# Side-chain swaps in a minibinder for a bacterial EVE domain-containing protein

Target, the EVE domain-containing protein: MKHWIAVISRAHARIAADSGFLQVCHGKAAPLRKTRAGDEVFIYCPRSEIGSGEILKTVEYQCVFNDDDIYQVEQFPGFKPFRKNVTFNRNFQSVALKDVIGLEFNTDPHWGMLARRGFFEISTHDAELLRIAMRRLE

Starting binder, 88 residues: DEEEEEEDEYLTEEDARFIRRLLRAMARAYGISATISFYRDEDGRLDFTLSVSSERDLEIIRRQFQFFGPGMDEAIERALQQARRRLQ

Structure prediction before any mutation:
């Protein structure tokens, strides 16, 4: 099982969460081919939306890939992005990235490049820290 | 092993081709009227300007740009804000 960060706006993430899919890197298939059923994804949202959005820098969602099926949808005539189906954990809450202490990936000198890549693997250590931080407290 | 991985920090030529194709598809699908012009700044970074005919067209473009990955966010943000100001 691998652990991933997907970087998308919160507006995009909300649509994805409502529909149960993940679309990354402008709808490319290649990033999704690296994943397997059961792989875990944390969705990092730098902004609420593009064009008029506020800066957030929050991990908003956690989801898991349901299967290995990469499929296309016609988002509108002439644009057919690739997606994978995921299950979102409804028991997790959003967390500001800065509040998750001890993460390795955002102290990596390549962090800026990874964030701009939009989909990248993280360690089991970092995944555990995010999971603990996102767990809803009574 | 090439320097291509370092170009992920900026808008790439592939990104520009994708944005242009996407805008063309939107023009056909929604009847929007928009012009995009790509250029390189003094630092060699690829950037673009966007001109639209109406707030309706701008909003359609803005909504579809929400599905882009990062790395283009700053260029897209600037282009959308600039296009909105020109409509006022």
């Amino acid at each position: 099982m691998k652990h991933w960060i997907a970087v998308i706006s919160r507006a995009h993430a909300r649509i994805a969460a409502d529909s149960g899919f993940l679309q990354v890197c402008h709808g490319k298939a290649a990033p999704l081919r690296k994943t397997r059923a059961g792989d875990e994804v944390f969705i990092y949202c730098p902004r609420s939306e593009i064009g008029s959005g506020e800066i957030l820098k929050t991990v908003e969602y956690q989801c898991v890939f349901n299967d290995d099926d990469i499929y296309q949808v016609e988002q509108f005539p002439g644009f057919k992005p690739f997606r994978k189906n995921v299950t979102f954990n409804r028991n997790f809450q959003s967390v500001a990235l800065k509040d998750v202490i001890g993460l390795e990936f955002n102290t990596d000198p390549h962090w800026g490049m990874l964030a701009r890549r939009g989909f990248f693997e993280i360690s089991t250590h970092d995944a555990e820290l995010l999971r603990i931080a996102m767990r809803r407290l009574e | 092993d090439e320097e291509e991985e370092e170009e992920d920090e900026y808008l790439t030529e592939e990104d520009a081709r994708f944005i242009r194709r996407l805008l063309r598809a939107m023009a056909r699908a929604y009847g929007i009227s928009a012009t995009i012009s790509f250029y390189r700044d003094e630092d060699g970074r690829l950037d673009f300007t966007l001109s639209v005919s109406s707030e309706r067209d701008l909003e359609i473009i803005r909504r579809q740009f929400q599905f882009f990955g990062p790395g283009m966010d700053e260029a897209i943000e600037r282009a959308l804000q600039q296009a909105r100001r020109r409509l006022q």

The target site includes helical residues Ala11, His12, Ile15 and Arg116, strand residue Val7, and loops bearing His26, Arg47 to Gly53, and Gln75 to Phe79. Every swap is in the binder and is made on the running best, initially the starting design. All structures and binding effects here are calculated, not measured.

## Round 1: p.Tyr10Phe, p.Arg62Trp, p.Glu77Pro

How do two aromatic swaps and a proline fare?

Prediction: The calculation disfavors them. Arg62 and Glu77 lose the charges that pair with target Glu49 and Arg47, while Tyr10 only grazes target Arg116 to begin with. Proline may also distort helix 3. The variant cannot be placed reliably.

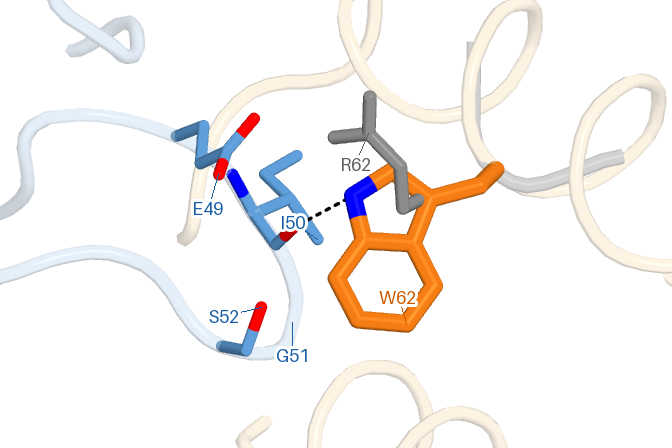
Position of p.Arg62Trp beside target Glu49 to Ser52, with the old side chain gray, the new orange and target residues blue. Throughout, dashed lines are the polar contacts of just the one model drawn; the text counts only contacts that most of the models share.

## Round 2: p.Tyr30Phe, p.Pro70Gly

What follows from removing a hydroxyl and a loop proline?

Prediction: The pair is neutral and is not kept. Phe30 rests against target Phe76 as tyrosine does. Gly70 trades proline's contacts with target Val7, Arg116 and Gly118 for a backbone hydrogen bond to Val7, plausibly an even exchange.

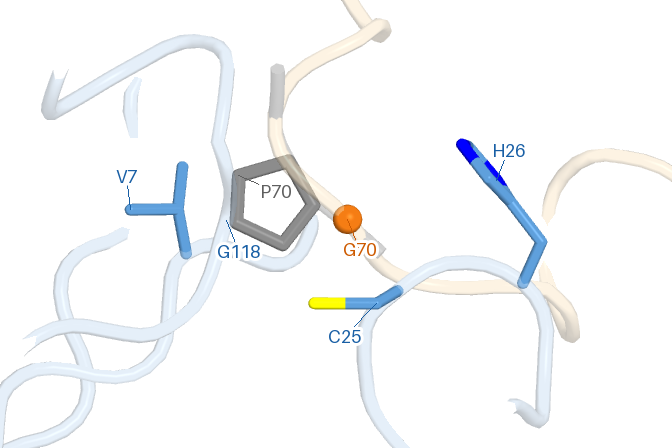
Site of p.Pro70Gly near target Val7, His26 and Gly118, with the old binder overlaid on the new pose.

## Round 3: p.Asp8Ala, p.Glu77Ser

What happens without these two acids?

Prediction: Modelled binding is about the same, so the starting design stays. Position 8 skims target Arg116 either way. Ser77 loses the salt bridge to target Arg47 but still hydrogen-bonds to the backbone of target Gly51, suggesting that the charge is dispensable here.

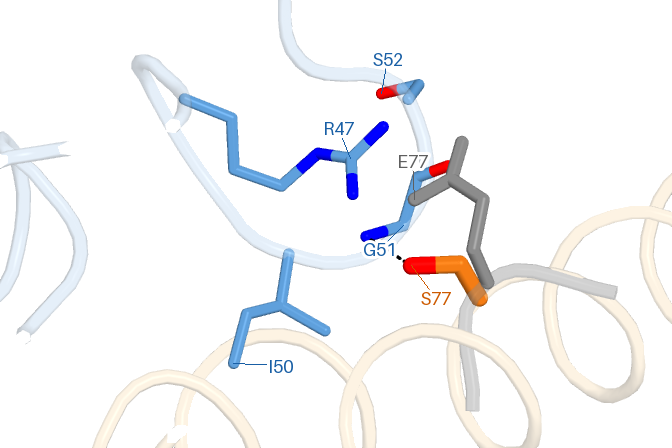
View of p.Glu77Ser with target Arg47 and Gly51.

## Round 4: p.Glu4Asp, p.Arg84Tyr

How do swaps near opposite ends of the binder fare?

Prediction: They are beneficial and enter the running best. Neither new residue touches the target steadily, and Arg84's hydrogen bond to the target Gly51 backbone disappears. Binder Gln66 gains contact with target Ala11, but the contacts do not clearly explain the gain.

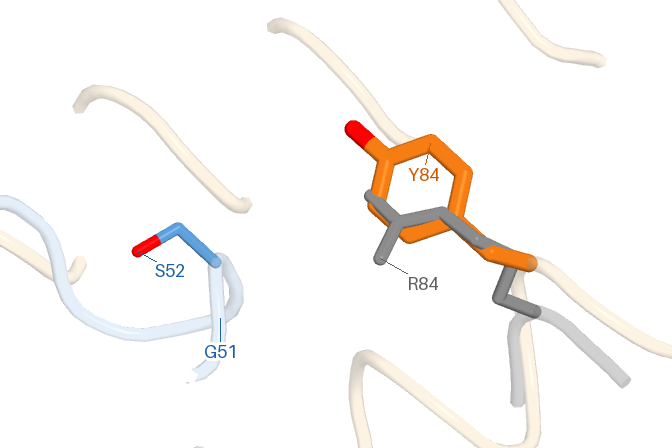
View of p.Arg84Tyr with target Gly51 and Ser52.

## Round 5: p.Asp73Asn, p.Glu77Asp

What do two conservative swaps in helix 3 do?

Prediction: The variant is less likely to bind, by the model. Asn73 retains contact with target Ile50 but not Arg47. Asp77 keeps the hydrogen bond to target Gly51 while losing Arg47 and Gly53, perhaps through its shorter reach.

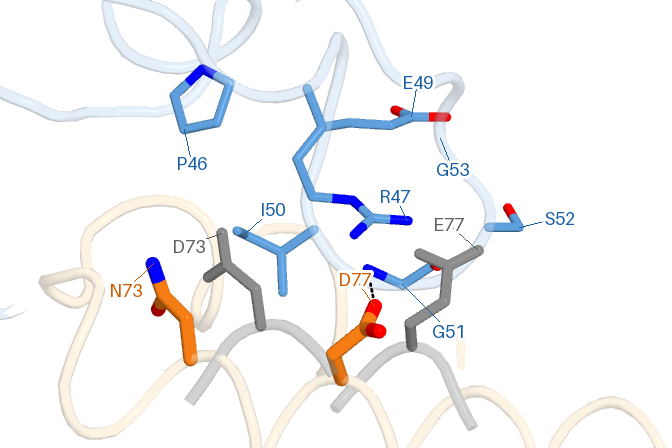
Positions of p.Glu77Asp and p.Asp73Asn beside target Arg47 and Glu49 to Gly53.

## Round 6: p.Ala27Arg, p.Asp73Ile, p.Glu77Asp

How does Asp77 fare with different partners?

Prediction: This combination is deleterious. Position 27 stays off the interface, and Ile73 preserves contact with target Arg47 and Ile50. Asp77 holds the Arg47 salt bridge this time but again misses target Gly53, so that bridge alone appears insufficient.

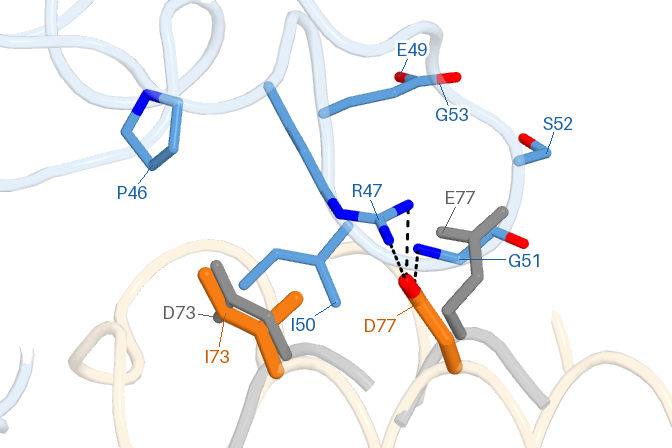
Positions of p.Glu77Asp and p.Asp73Ile beside target Arg47 and Glu49 to Gly53.

## Round 7: p.Gln64Leu, p.Phe67Leu

What do two leucines in helix 2 do?

Prediction: They are strongly disfavored, leaving the pose uncertain. Leucine cannot reproduce Gln64's hydrogen bond to target Gln75, and may fill less of the space Phe67 occupies against target His12, Ile15 and Gln75.

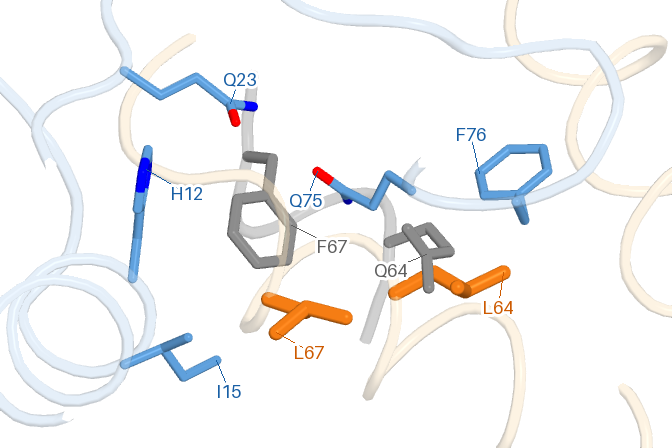
Positions of p.Phe67Leu and p.Gln64Leu near target His12, Ile15 and Gln75, with the variant overlaid on the earlier pose.

## Round 8: p.Tyr30Phe, p.Phe68Gly

How does Phe30 fare alongside a glycine in helix 2?

Prediction: Binding becomes less likely, with no dependable pose. Tyr30 lies against target Phe76, a contact phenylalanine preserves in round 2, so suspicion falls on Gly68. Phe68 only brushes target His26, but glycine could loosen the helix.

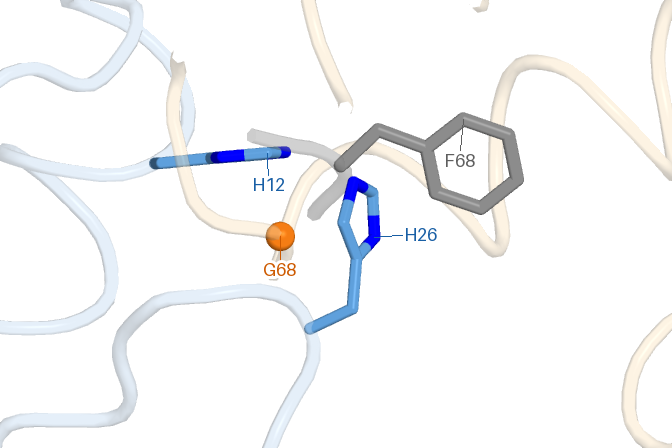
View of p.Phe68Gly with target His12 and His26.

## Round 9: p.Asp8Asn, p.Leu80Asn

What comes of introducing two asparagines?

Prediction: The calculation disfavors the pair and settles on no trustworthy pose. Asp8 touches target Gly112, while Leu80 covers target Ile50 and Gly51. A polar amide probably suits that nonpolar patch poorly, though neither swap is tested alone.

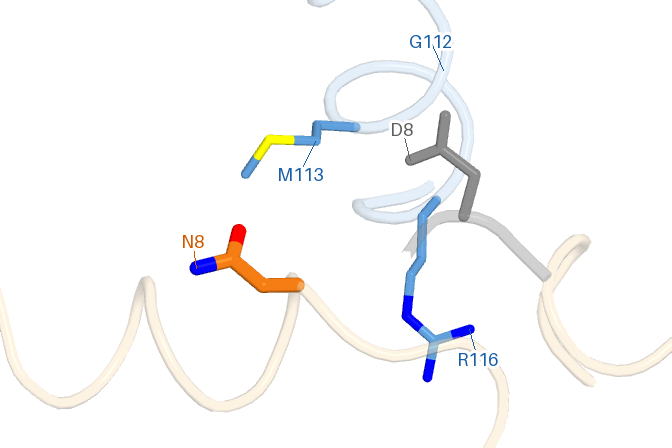
Site of p.Asp8Asn near target Gly112, Met113 and Arg116, with the variant overlaid on the earlier pose.

## Round 10: p.Leu22Thr, p.Phe67Asn, p.Glu74Tyr

How does one swap in each helix fare?

Prediction: The set is highly deleterious, and its placement is unresolved. Smaller polar residues replace Leu22, against target Phe76 and Phe79, and Phe67, against target His12 and Ile15, probably sacrificing buried surface. Tyr74 also lacks the charge that pairs Glu74 with target Arg47.

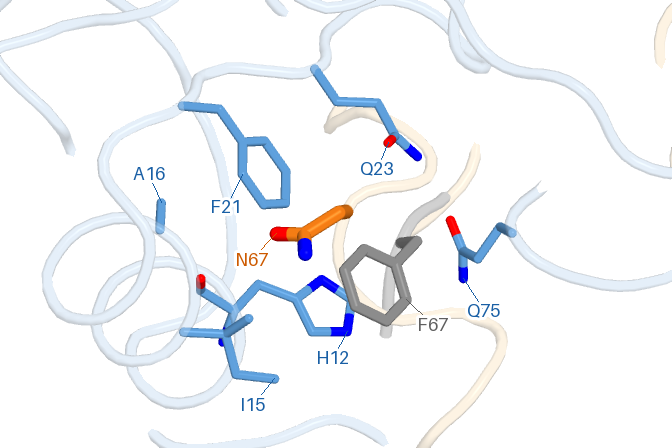
View of p.Phe67Asn with target His12, Ile15 and Gln75.

## Round 11: p.Arg62Asn, p.Pro70Lys, p.Gly71Thr

What follows from changing helix 2 and the turn into helix 3?

Prediction: The variant is far less likely to bind and has no convincing pose. Asn62 cannot form arginine's salt bridge to target Glu49. Lys70 and Thr71 may crowd the turn, where Pro70 meets target Val7 and the Gly71 backbone hydrogen-bonds to target Arg116.

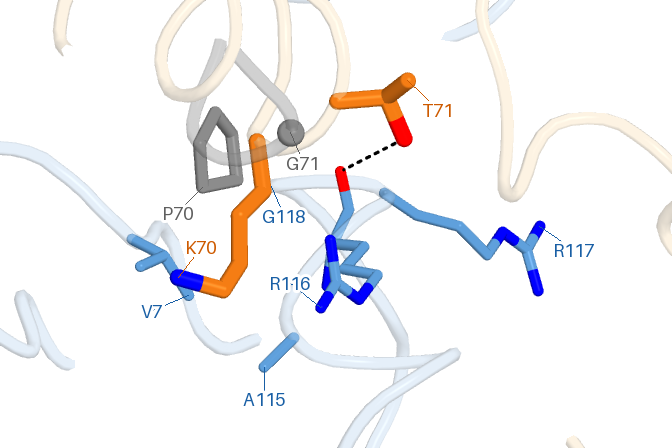
Positions of p.Pro70Lys and p.Gly71Thr near target Val7, Arg116 and Gly118.

## Round 12: p.Glu14Leu, p.Asp15Tyr, p.Arg62Gln

What happens when three charged residues become uncharged?

Prediction: The effect is deleterious, with the pose in doubt. The original residues form salt bridges to target Lys28, Arg116 and Glu49, respectively. Losing them plausibly costs binding, but their contributions cannot be separated.

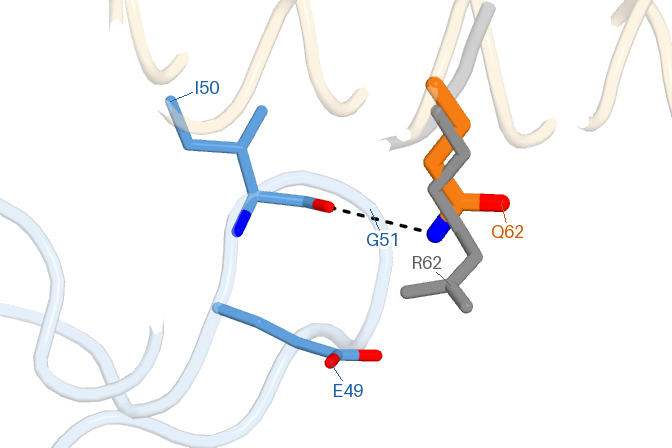
View of p.Arg62Gln with target Glu49, Ile50 and Gly51.

## Round 13: p.Phe18Lys, p.Gly69Leu

How do a helix 1 lysine and a loop leucine fare?

Prediction: The calculation strongly disfavors them and cannot position the binder reliably. A charge replaces the ring lying against target His26 and Phe79. Leucine may also obstruct the close approach that lets the Gly69 backbone hydrogen-bond to His26.

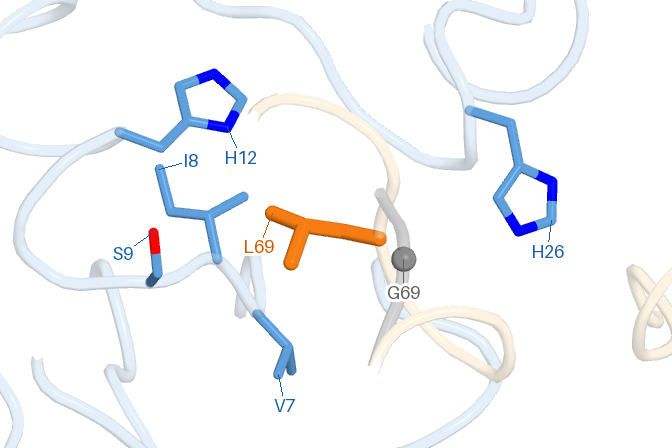
View of p.Gly69Leu with target Val7, Ser9, His12 and His26.

## Round 14: p.Phe65Pro, p.Glu77Arg

What do a proline and a charge reversal do?

Prediction: Binding is much less likely, and no credible pose emerges. Phe65 only grazes target Ile50, but proline could break helix 2. Arg77 may be repelled by target Arg47, the glutamate's salt-bridge partner.

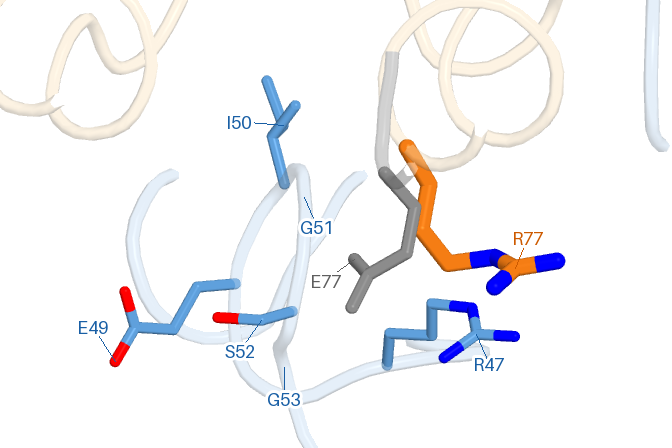
View of p.Glu77Arg with target Arg47, Gly51 and Gly53.

## Round 15: p.Leu22Tyr, p.Pro70Gly, p.Ile76Ala

How do one larger and two smaller residues fare?

Prediction: They are strongly favored and enter the running best. Tyr22 keeps leucine's contacts with target Phe76 and Phe79 and adds a hydrogen bond to target Gln75. Gly70 again bonds backbone to backbone with target Val7, as binder Phe68 and Gly71 now do with target His26 and Arg116. Ala76 largely gives up isoleucine's contact with target Ile50. The trio may let the binder seat more closely, but no single swap can take the credit.

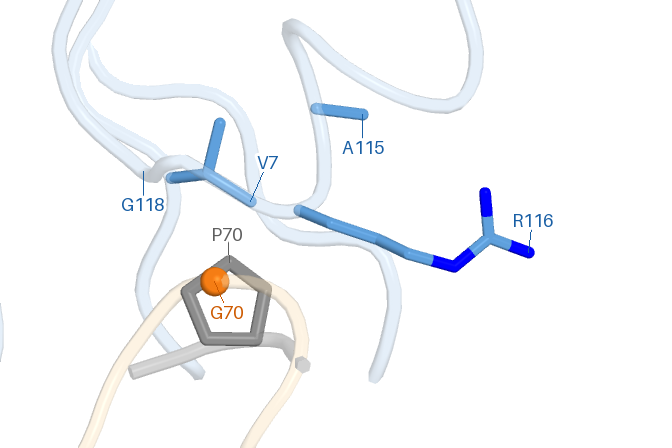
View of p.Pro70Gly with target Val7, Arg116 and Gly118.

## Round 16: p.Glu6Leu, p.Ala25Arg, p.Asp73Glu

What comes of a leucine and two longer charged side chains?

Prediction: The model rates binding less likely. Position 6 remains off the interface. Arg25 adds a hydrogen bond to the target Gly78 backbone, and Glu73 adds a salt bridge to target Arg47 and touches target Ser9 and Pro46. However, binder Phe68 loses its backbone bond to target His26, which may outweigh these additions.

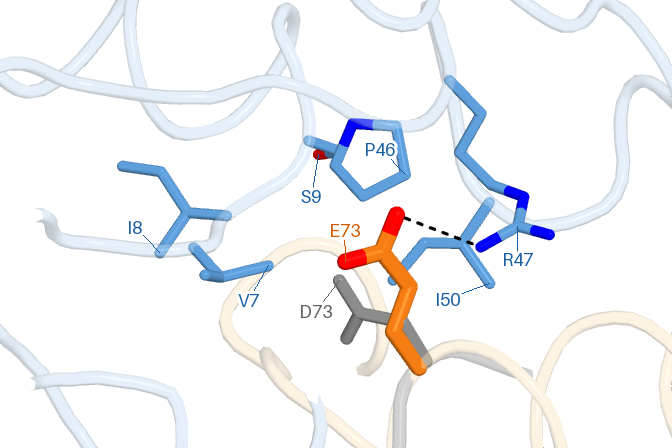
View of p.Asp73Glu with target Ser9, Pro46, Arg47 and Ile50.

## The final design

The overall best comes from round 15 and carries p.Glu4Asp, p.Leu22Tyr, p.Pro70Gly, p.Ile76Ala and p.Arg84Tyr. It is predicted to bind far better than the start, with a confidently modelled interface.

Final binder: DEEDEEEDEYLTEEDARFIRRYLRAMARAYGISATISFYRDEDGRLDFTLSVSSERDLEIIRRQFQFFGGGMDEAAERALQQAYRRLQ

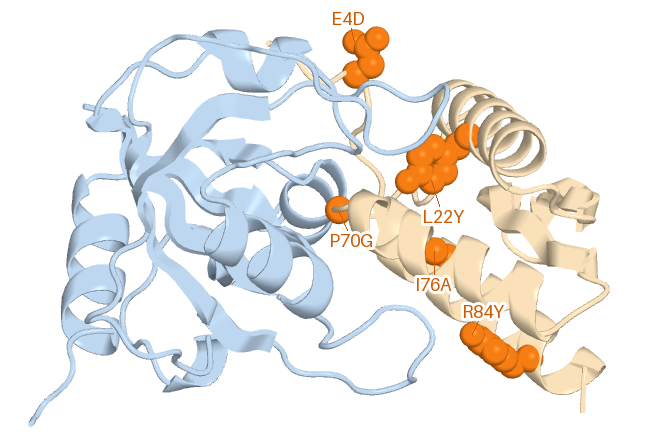
The whole final complex, with the target pale blue, the binder pale orange and side chains that differ from the start as orange spheres.

## What this target wants

The predictions favor aromatic and nonpolar binder residues over target Phe76 and Phe79: Phe18, Tyr22, Met26 and an aromatic ring at 30. Tyr22 and Gln64 also hydrogen-bond to target Gln75, while Phe67 covers target His12 and Ile15. The binder's turn does best with glycines at 69 to 71, in a design whose backbone bonds to target Val7, His26 and Arg116.

Along the target's Arg47 to Gly53 loop, the favored design offers positive Arg62, polar Gln66, acidic Glu74 and Glu77, and nonpolar Leu80. Serine appears tolerable at 77, whereas both aspartate variants fare worse.

The calculations argue against helix prolines, bulky residues in the turn, removing the rings at 18, 67 or 68, and losing Arg62's charge. Extra contacts alone do not ensure a better prediction. Since every round combines swaps, these preferences remain inferences.